User: The target is the bacterial large ribosomal subunit protein uL18: MKYTKQEARKRRHYRVRSKVSGTAAKPRLNVFKSNTNFYAQIIDDTTGTTLVSASSLNLGLKSGNIEAAKKVAEEIAKLAIAKSIVDVVFDRGGYLYHGKVKAFAEAARENGLKF

The starting minibinder is: SREMMRARLESARRRYEALAENRPKFRKVANLVVETLDKKLAKLERGEFSDRDAAQFRRLENYLEELEAQQ

Modelled complex:
Amino acid sequence: MKYTKQEARKRRHYRVRSKVSGTAAKPRLNVFKSNTNFYAQIIDDTTGTTLVSASSLNLGLKSGNIEAAKKVAEEIAKLAIAKSIVDVVFDRGGYLYHGKVKAFAEAARENGLKF
Amino acid sequence: SREMMRARLESARRRYEALAENRPKFRKVANLVVETLDKKLAKLERGEFSDRDAAQFRRLENYLEELEAQQ
Repeated sequence: MKYTKQEARKRRHYRVRSKVSGTAAKPRLNVFKSNTNFYAQIIDDTTGTTLVSASSLNLGLKSGNIEAAKKVAEEIAKLAIAKSIVDVVFDRGGYLYHGKVKAFAEAARENGLKF
Repeated sequence: SREMMRARLESARRRYEALAENRPKFRKVANLVVETLDKKLAKLERGEFSDRDAAQFRRLENYLEELEAQQ
């Protein structure tokens, strides 16, 4: 039986999520890639609430490329800092650390998030 | 006390402003934190500064010390 690319990502994500959890003091920074967009959110897992979110879709960007991932990182860092969130636990969402995910993480750190 | 909290917020604000002026690497984040501190100062002046605000501010004070320690 072959796994699709998305099914393989979901398996990796389940493994990572079992070891990554956020709190109000150190919430979880999560990413998701669709075919056309890049999404990020910061989650308090103790309450199950999303504290802030940003996406290439909401920013009006035409695609979810590396430049879009950097802009999403800038936006979510801005929203986070406005709520005094600087410490996060990065959750790659089951993605490998390269390409858009790496660019997002580096840009998020450059914009003040600590992880 | 309220007066002590104001002094701490104002001191942190000045130090973040100095980071924004002197450390290009931190300019973007420092300017965002200054905006956040101004909102907290306004809440303090209105009598709306909560324990949550104090905890959030403490995180920003700790972050300031970490950024200042990077040379």

Where do they meet?

Expert: The site spans the target's helical residues E74, K78, I81, A82, K83 and N111, and loop residues including S84, V86, G112 and K114. Every structure and binding outcome here comes from prediction, with nothing measured.

On the binder's helix 2, K28 forms a salt bridge with E74 and a hydrogen bond to N111. V29 rests against I81, N111 and G112, and L32 against K78 and I81. T36 touches A82 and hydrogen-bonds to the I81 backbone.

On the binder's helix 3, Q56 and L60 lie against S84, with Q56 also hydrogen-bonding to the K83 backbone. Y63 covers V86 and hydrogen-bonds to the G112 backbone, while E66 pairs with K114.

User: What does T36V/E66S do?

Expert: This mutant is predicted to bind far better and becomes the working design. Valine keeps threonine's contact with the target's A82 but gives up the hydrogen bond to I81. S66 replaces the K114 salt bridge with a hydrogen bond, and binder Q56 loses its bond to K83. A nonpolar side chain may suit the surface at A82, though either mutation could account for the gain.

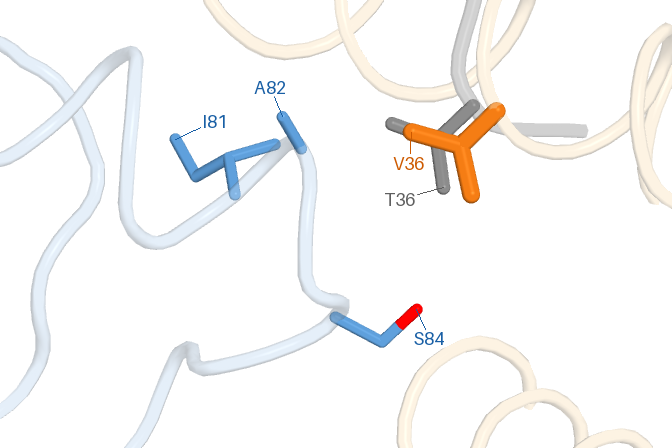
T36V beside target I81, A82 and S84, with the old side chain gray, the new one orange and target residues blue. Each close-up shows one of several predicted models, with close polar atoms joined by dashes; the discussion ignores those that don't recur across predictions.

User: And K28R/S66N?

Expert: It ranks lower, so the working design stands. R28 keeps lysine's links to the target's E74 and N111 and also leans against E74, whereas N66 only grazes K114. The lost hydrogen bond to K114 could matter, as could arginine's bulkier tip.

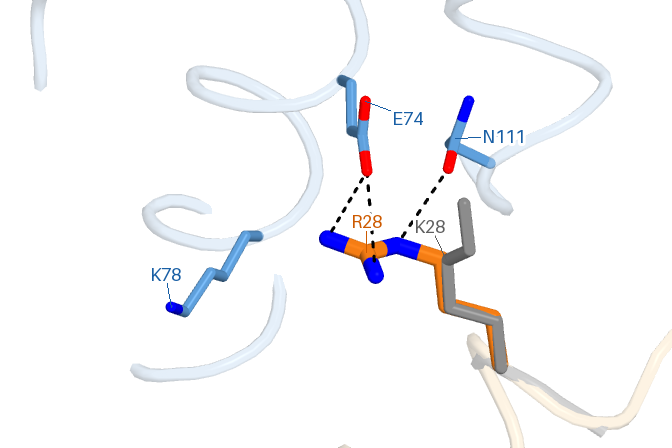
K28R with target E74, K78 and N111.

User: What about R52Q/Q56E, on helix 3?

Expert: The pair is predicted to strengthen binding and is carried forward. Position 52 has no lasting target contact either way, and E56 lies against the target's S84 as glutamine did. Both mutations make the binder less positive, which might suit a lysine-rich site, but no new salt bridge appears.

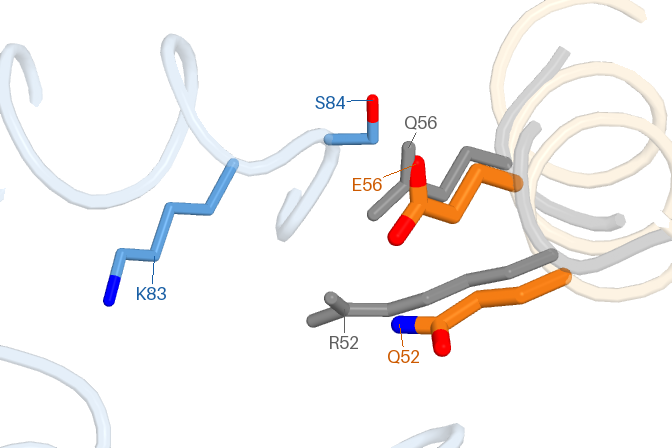
Q56E and R52Q with target K83 and S84.

User: How does V34I/A55V fare?

Expert: It ranks higher, and both mutations join the working design. Neither position, on helices 2 and 3 respectively, steadily touches the target before or after, so contacts don't explain the gain. The larger nonpolar side chains may improve the binder's own packing.

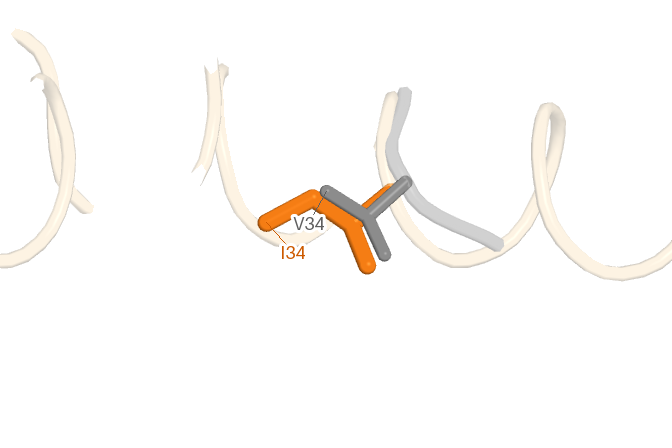
V34I, with no target residue near enough to draw.

User: What happens with V29A/V33Y, on helix 2?

Expert: Predicted binding is much weaker, and the mutant is dropped. A29 touches the target's N111 instead of I81 and G112. Where V33 only brushed I81, tyrosine lies against I81, V86 and G112 and hydrogen-bonds to the G112 backbone.

Elsewhere, binder V36 shifts from A82 to I81, R59 gains a hydrogen bond to the S84 backbone, and K28 loses its bond to N111. The new contacts may come at the cost of disturbing the original fit.

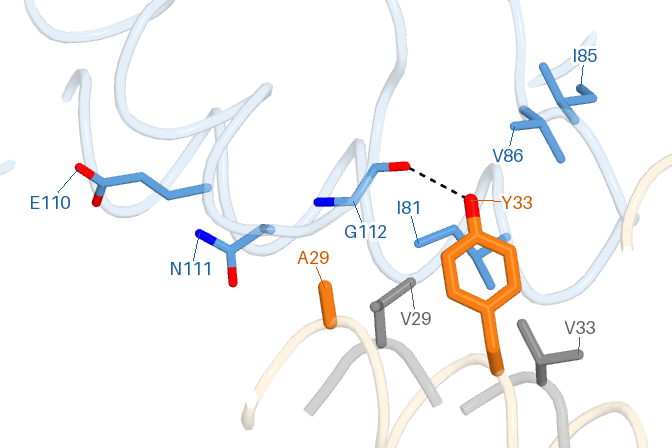
V29A and V33Y with target I81, V86, N111 and G112.

User: And K40R/E56W?

Expert: This one ranks far lower and is not kept. R40, on helix 2, hydrogen-bonds to the target's S84, which lysine scarcely reached. W56 still lies against S84, and binder Y63 gains packing against G112. These contacts don't explain the drop, though replacing a negative charge with a bulky ring near the target's K83 may be unfavorable.

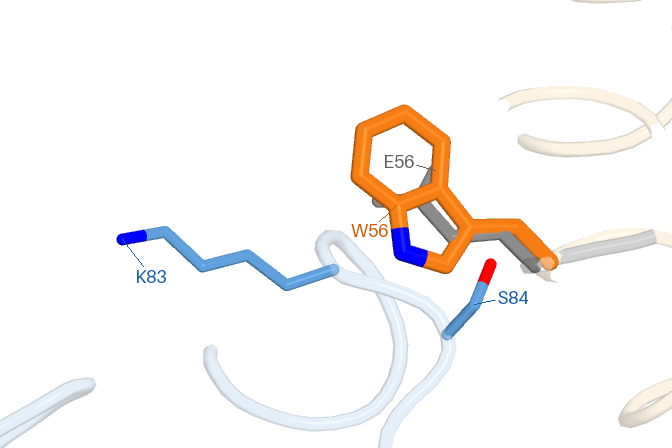
E56W with target K83 and S84.

User: What does K28Y/L60S do?

Expert: It is predicted to bind far worse, leaving the working design unchanged. No reliable pose emerges, so only the old contacts can guide us. Tyrosine lacks the charge that paired K28 with the target's E74, and serine offers much less surface than leucine against S84.

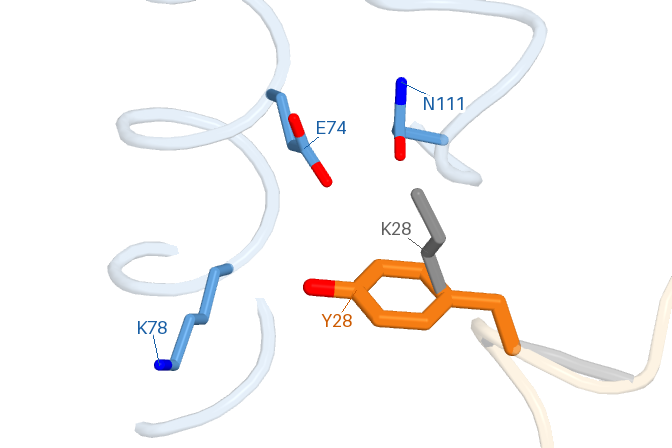
K28Y laid onto the earlier design's pose, with target E74, K78 and N111.

User: How about K40L/L60Q?

Expert: The mutant ranks much lower and is set aside. Its placement on the target is uncertain. K40 made only slight contact with the target's S84, while L60 sat against it, so losing that leucine is the more tempting explanation, though it isn't isolated.

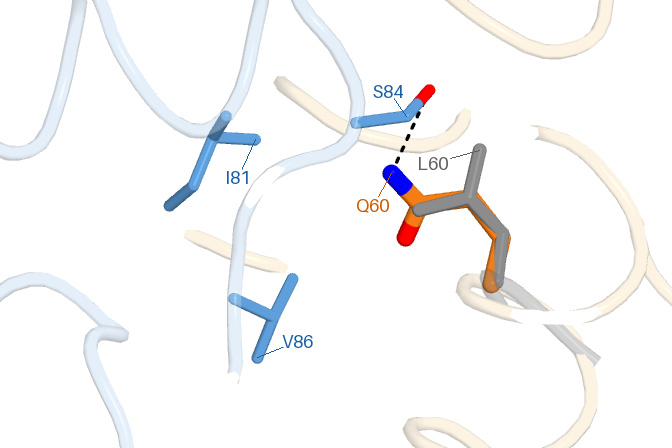
L60Q with target I81, S84 and V86.

User: And R59F/L60F?

Expert: These mutations are predicted to weaken binding greatly, and neither is kept. The model finds no convincing arrangement. R59, on helix 3, had skimmed the target's A24, A25, S84 and V86, and neighboring aromatic rings may fit those loops poorly.

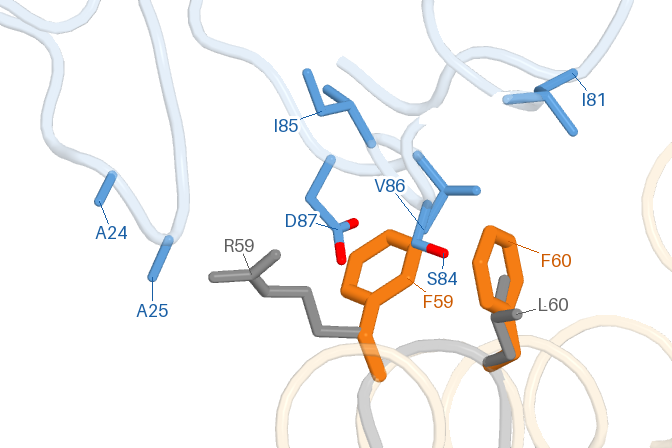
R59F and L60F laid onto the earlier design's pose, with target A24, A25, S84 and V86.

User: What about L60M/Y63N?

Expert: It falls far below the working design in rank and is discarded. There is no dependable pose. Y63 lay against the target's V86 and K114 and hydrogen-bonded to the G112 backbone, a span asparagine is probably too short to cover. Methionine also changes the shape presented to S84.

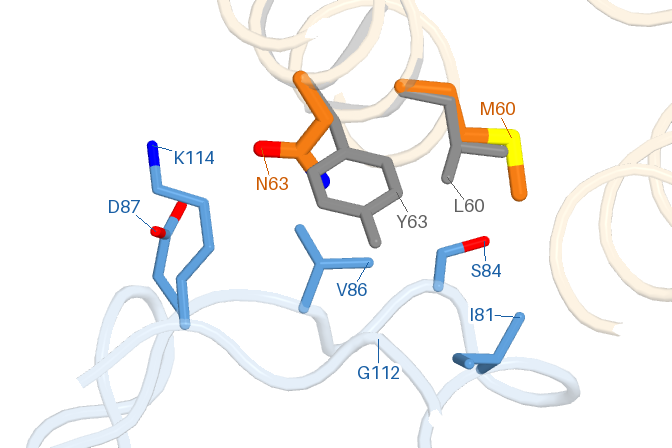
Y63N and L60M laid onto the earlier design's pose, with target S84, V86, G112 and K114.

User: How does R59E/L60I compare?

Expert: Binding is predicted to be far worse, so the working design stays. The pose is again unresolved. E59 reverses a charge near the target's loops, and isoleucine branches closer to the backbone than leucine. Leucine's particular shape may matter against S84, but each replacement so far comes with another mutation.

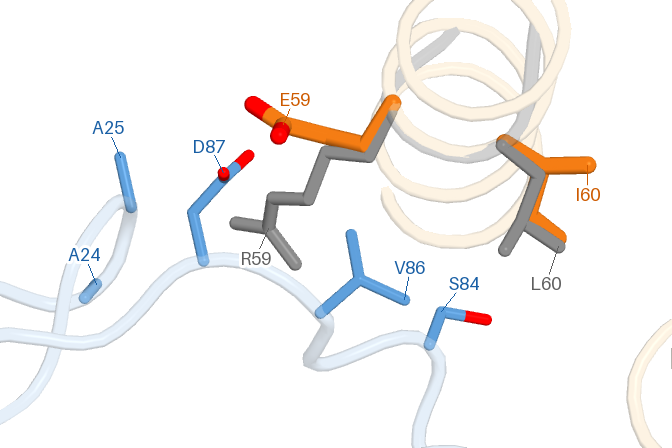
R59E and L60I laid onto the earlier design's pose, with target A24, A25, S84, V86 and D87.

User: And K28Y/S66N?

Expert: This ranks far lower and is not adopted. It cannot be placed with confidence, even with L60 intact. S66 now only grazes the target's K114, whereas K28 holds E74 and N111. The earlier K28R/S66N mutant kept a pose, which suggests that the positive charge at 28 matters, although the backgrounds differ.

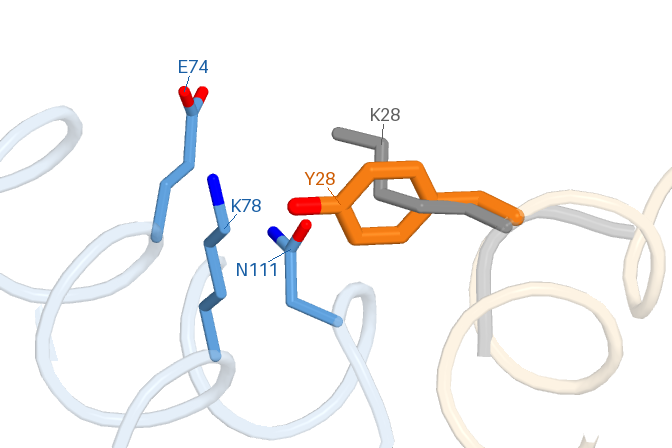
K28Y with target E74, K78 and N111.

User: What does L32I/Y63L do?

Expert: The prediction is for much weaker binding, and the mutant is left behind. No trustworthy pose is found. Isoleucine reshapes the side chain that lay against the target's K78 and I81. Leucine at 63 stays hydrophobic but lacks tyrosine's ring and hydroxyl, so it probably cannot reproduce the contacts around G112.

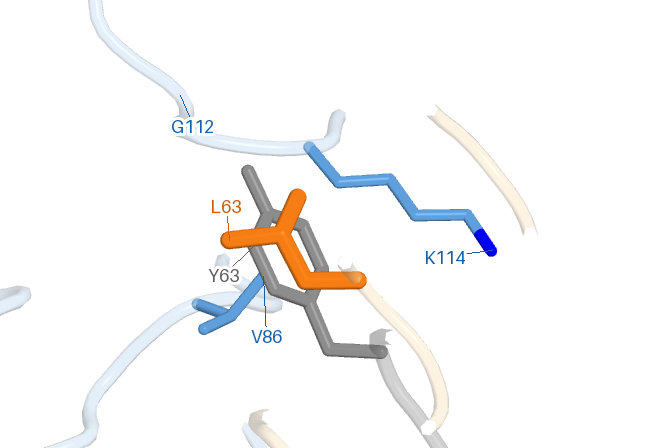
Y63L with target V86, G112 and K114.

User: What about L32F/K40Q?

Expert: It ranks much lower and is not carried forward. F32 meets the target's K78 and I81 as leucine did, and Q40, like lysine, hardly reaches S84. The contacts leave the loss unexplained, though the ring may fit less comfortably.

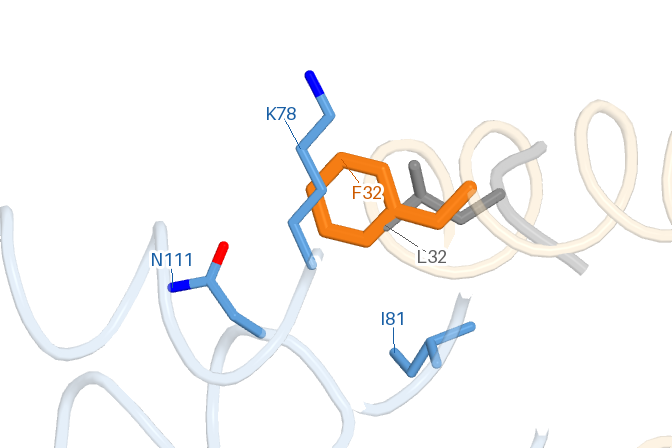
L32F with target K78, I81 and N111.

User: And A18D/A69R?

Expert: Predicted binding is about the same, and the working design is retained. These positions, on helices 1 and 3, have no steady target contact before or after, which may be why they tolerate charges. Binder S66 regains a hydrogen bond to the target's K114 without a clear benefit.

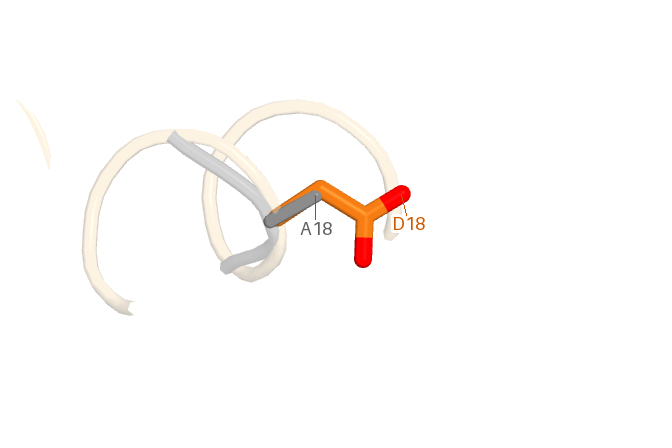
A18D, with no target residue near enough to draw.

User: How does V36W/E56N fare?

Expert: It is predicted to bind far worse and is dropped. W36 extends from the target's A82 to S84, and N56 adds a hydrogen bond to S84 while still resting on it. Binder Y63, however, loses contact with K114. Tryptophan's bulk may shift the fit, and the negative charge at 56 is gone.

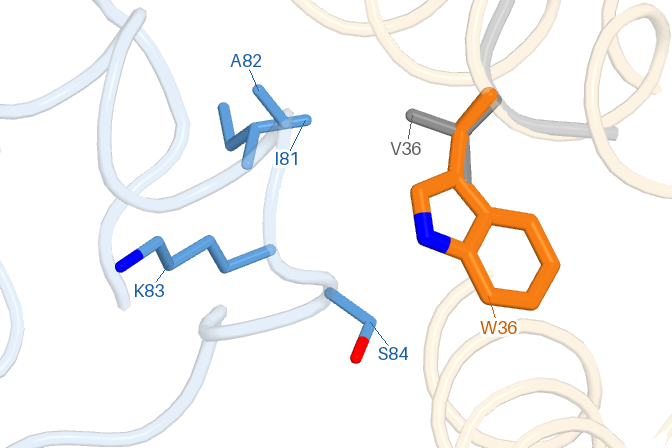
V36W with target I81, A82, K83 and S84.

User: And V36A/E56K?

Expert: This mutant ranks far lower and is not kept. A36 only brushes the target's I81 and A82, and binder V29 loses its contact with I81. K56 still lies against S84 but brings positive charge near K83. Poorer packing, charge repulsion or both could be responsible.

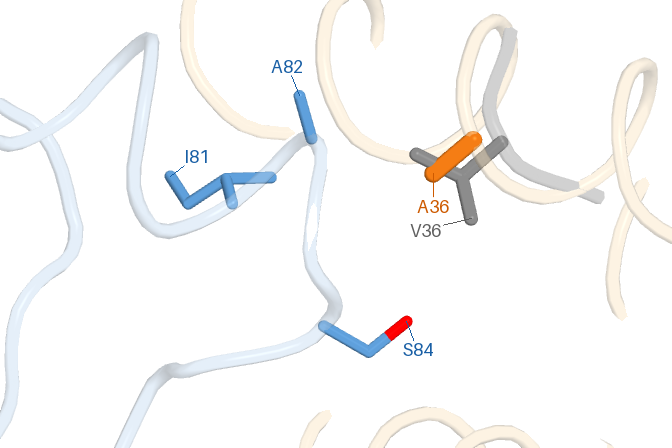
V36A with target I81, A82 and S84.

User: Which design comes out best overall?

Expert: The working design, carrying V34I/T36V/R52Q/A55V/Q56E/E66S, is predicted to bind far better than the start and has a confidently modelled interface. Its sequence is: SREMMRARLESARRRYEALAENRPKFRKVANLVIEVLDKKLAKLERGEFSDQDAVEFRRLENYLESLEAQQ

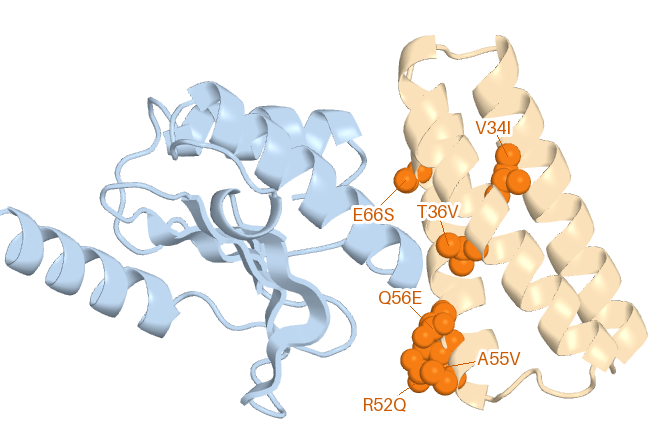
The whole final complex, with the target pale blue, the binder pale orange and side chains that differ from the start as orange spheres.

User: What does this target want from a binder?

Expert: On binder helix 2, the predictions favor lysine at 28 for the target's E74 and N111, and medium-sized aliphatic side chains along the target's helix: V29 against I81 and G112, L32 against K78 and I81, and V36 against A82.

On helix 3, they favor glutamate at 56 and leucine at 60 against S84, with tyrosine at 63 covering V86 and K114 and hydrogen-bonding to the G112 backbone. The starting salt bridge from 66 to K114 appears dispensable. I34, Q52 and V55 accompany predicted gains without steady target contact.

They disfavor mutants that remove the charge at 28, replace E56, L60 or Y63, shrink V29 or V36, or put aromatic rings at 32, 33 or 36. Because the mutations come in pairs, each single-position preference is an inference. Overall, the predictions favor preserving the fit of these side chains over adding bulk or extra hydrogen bonds.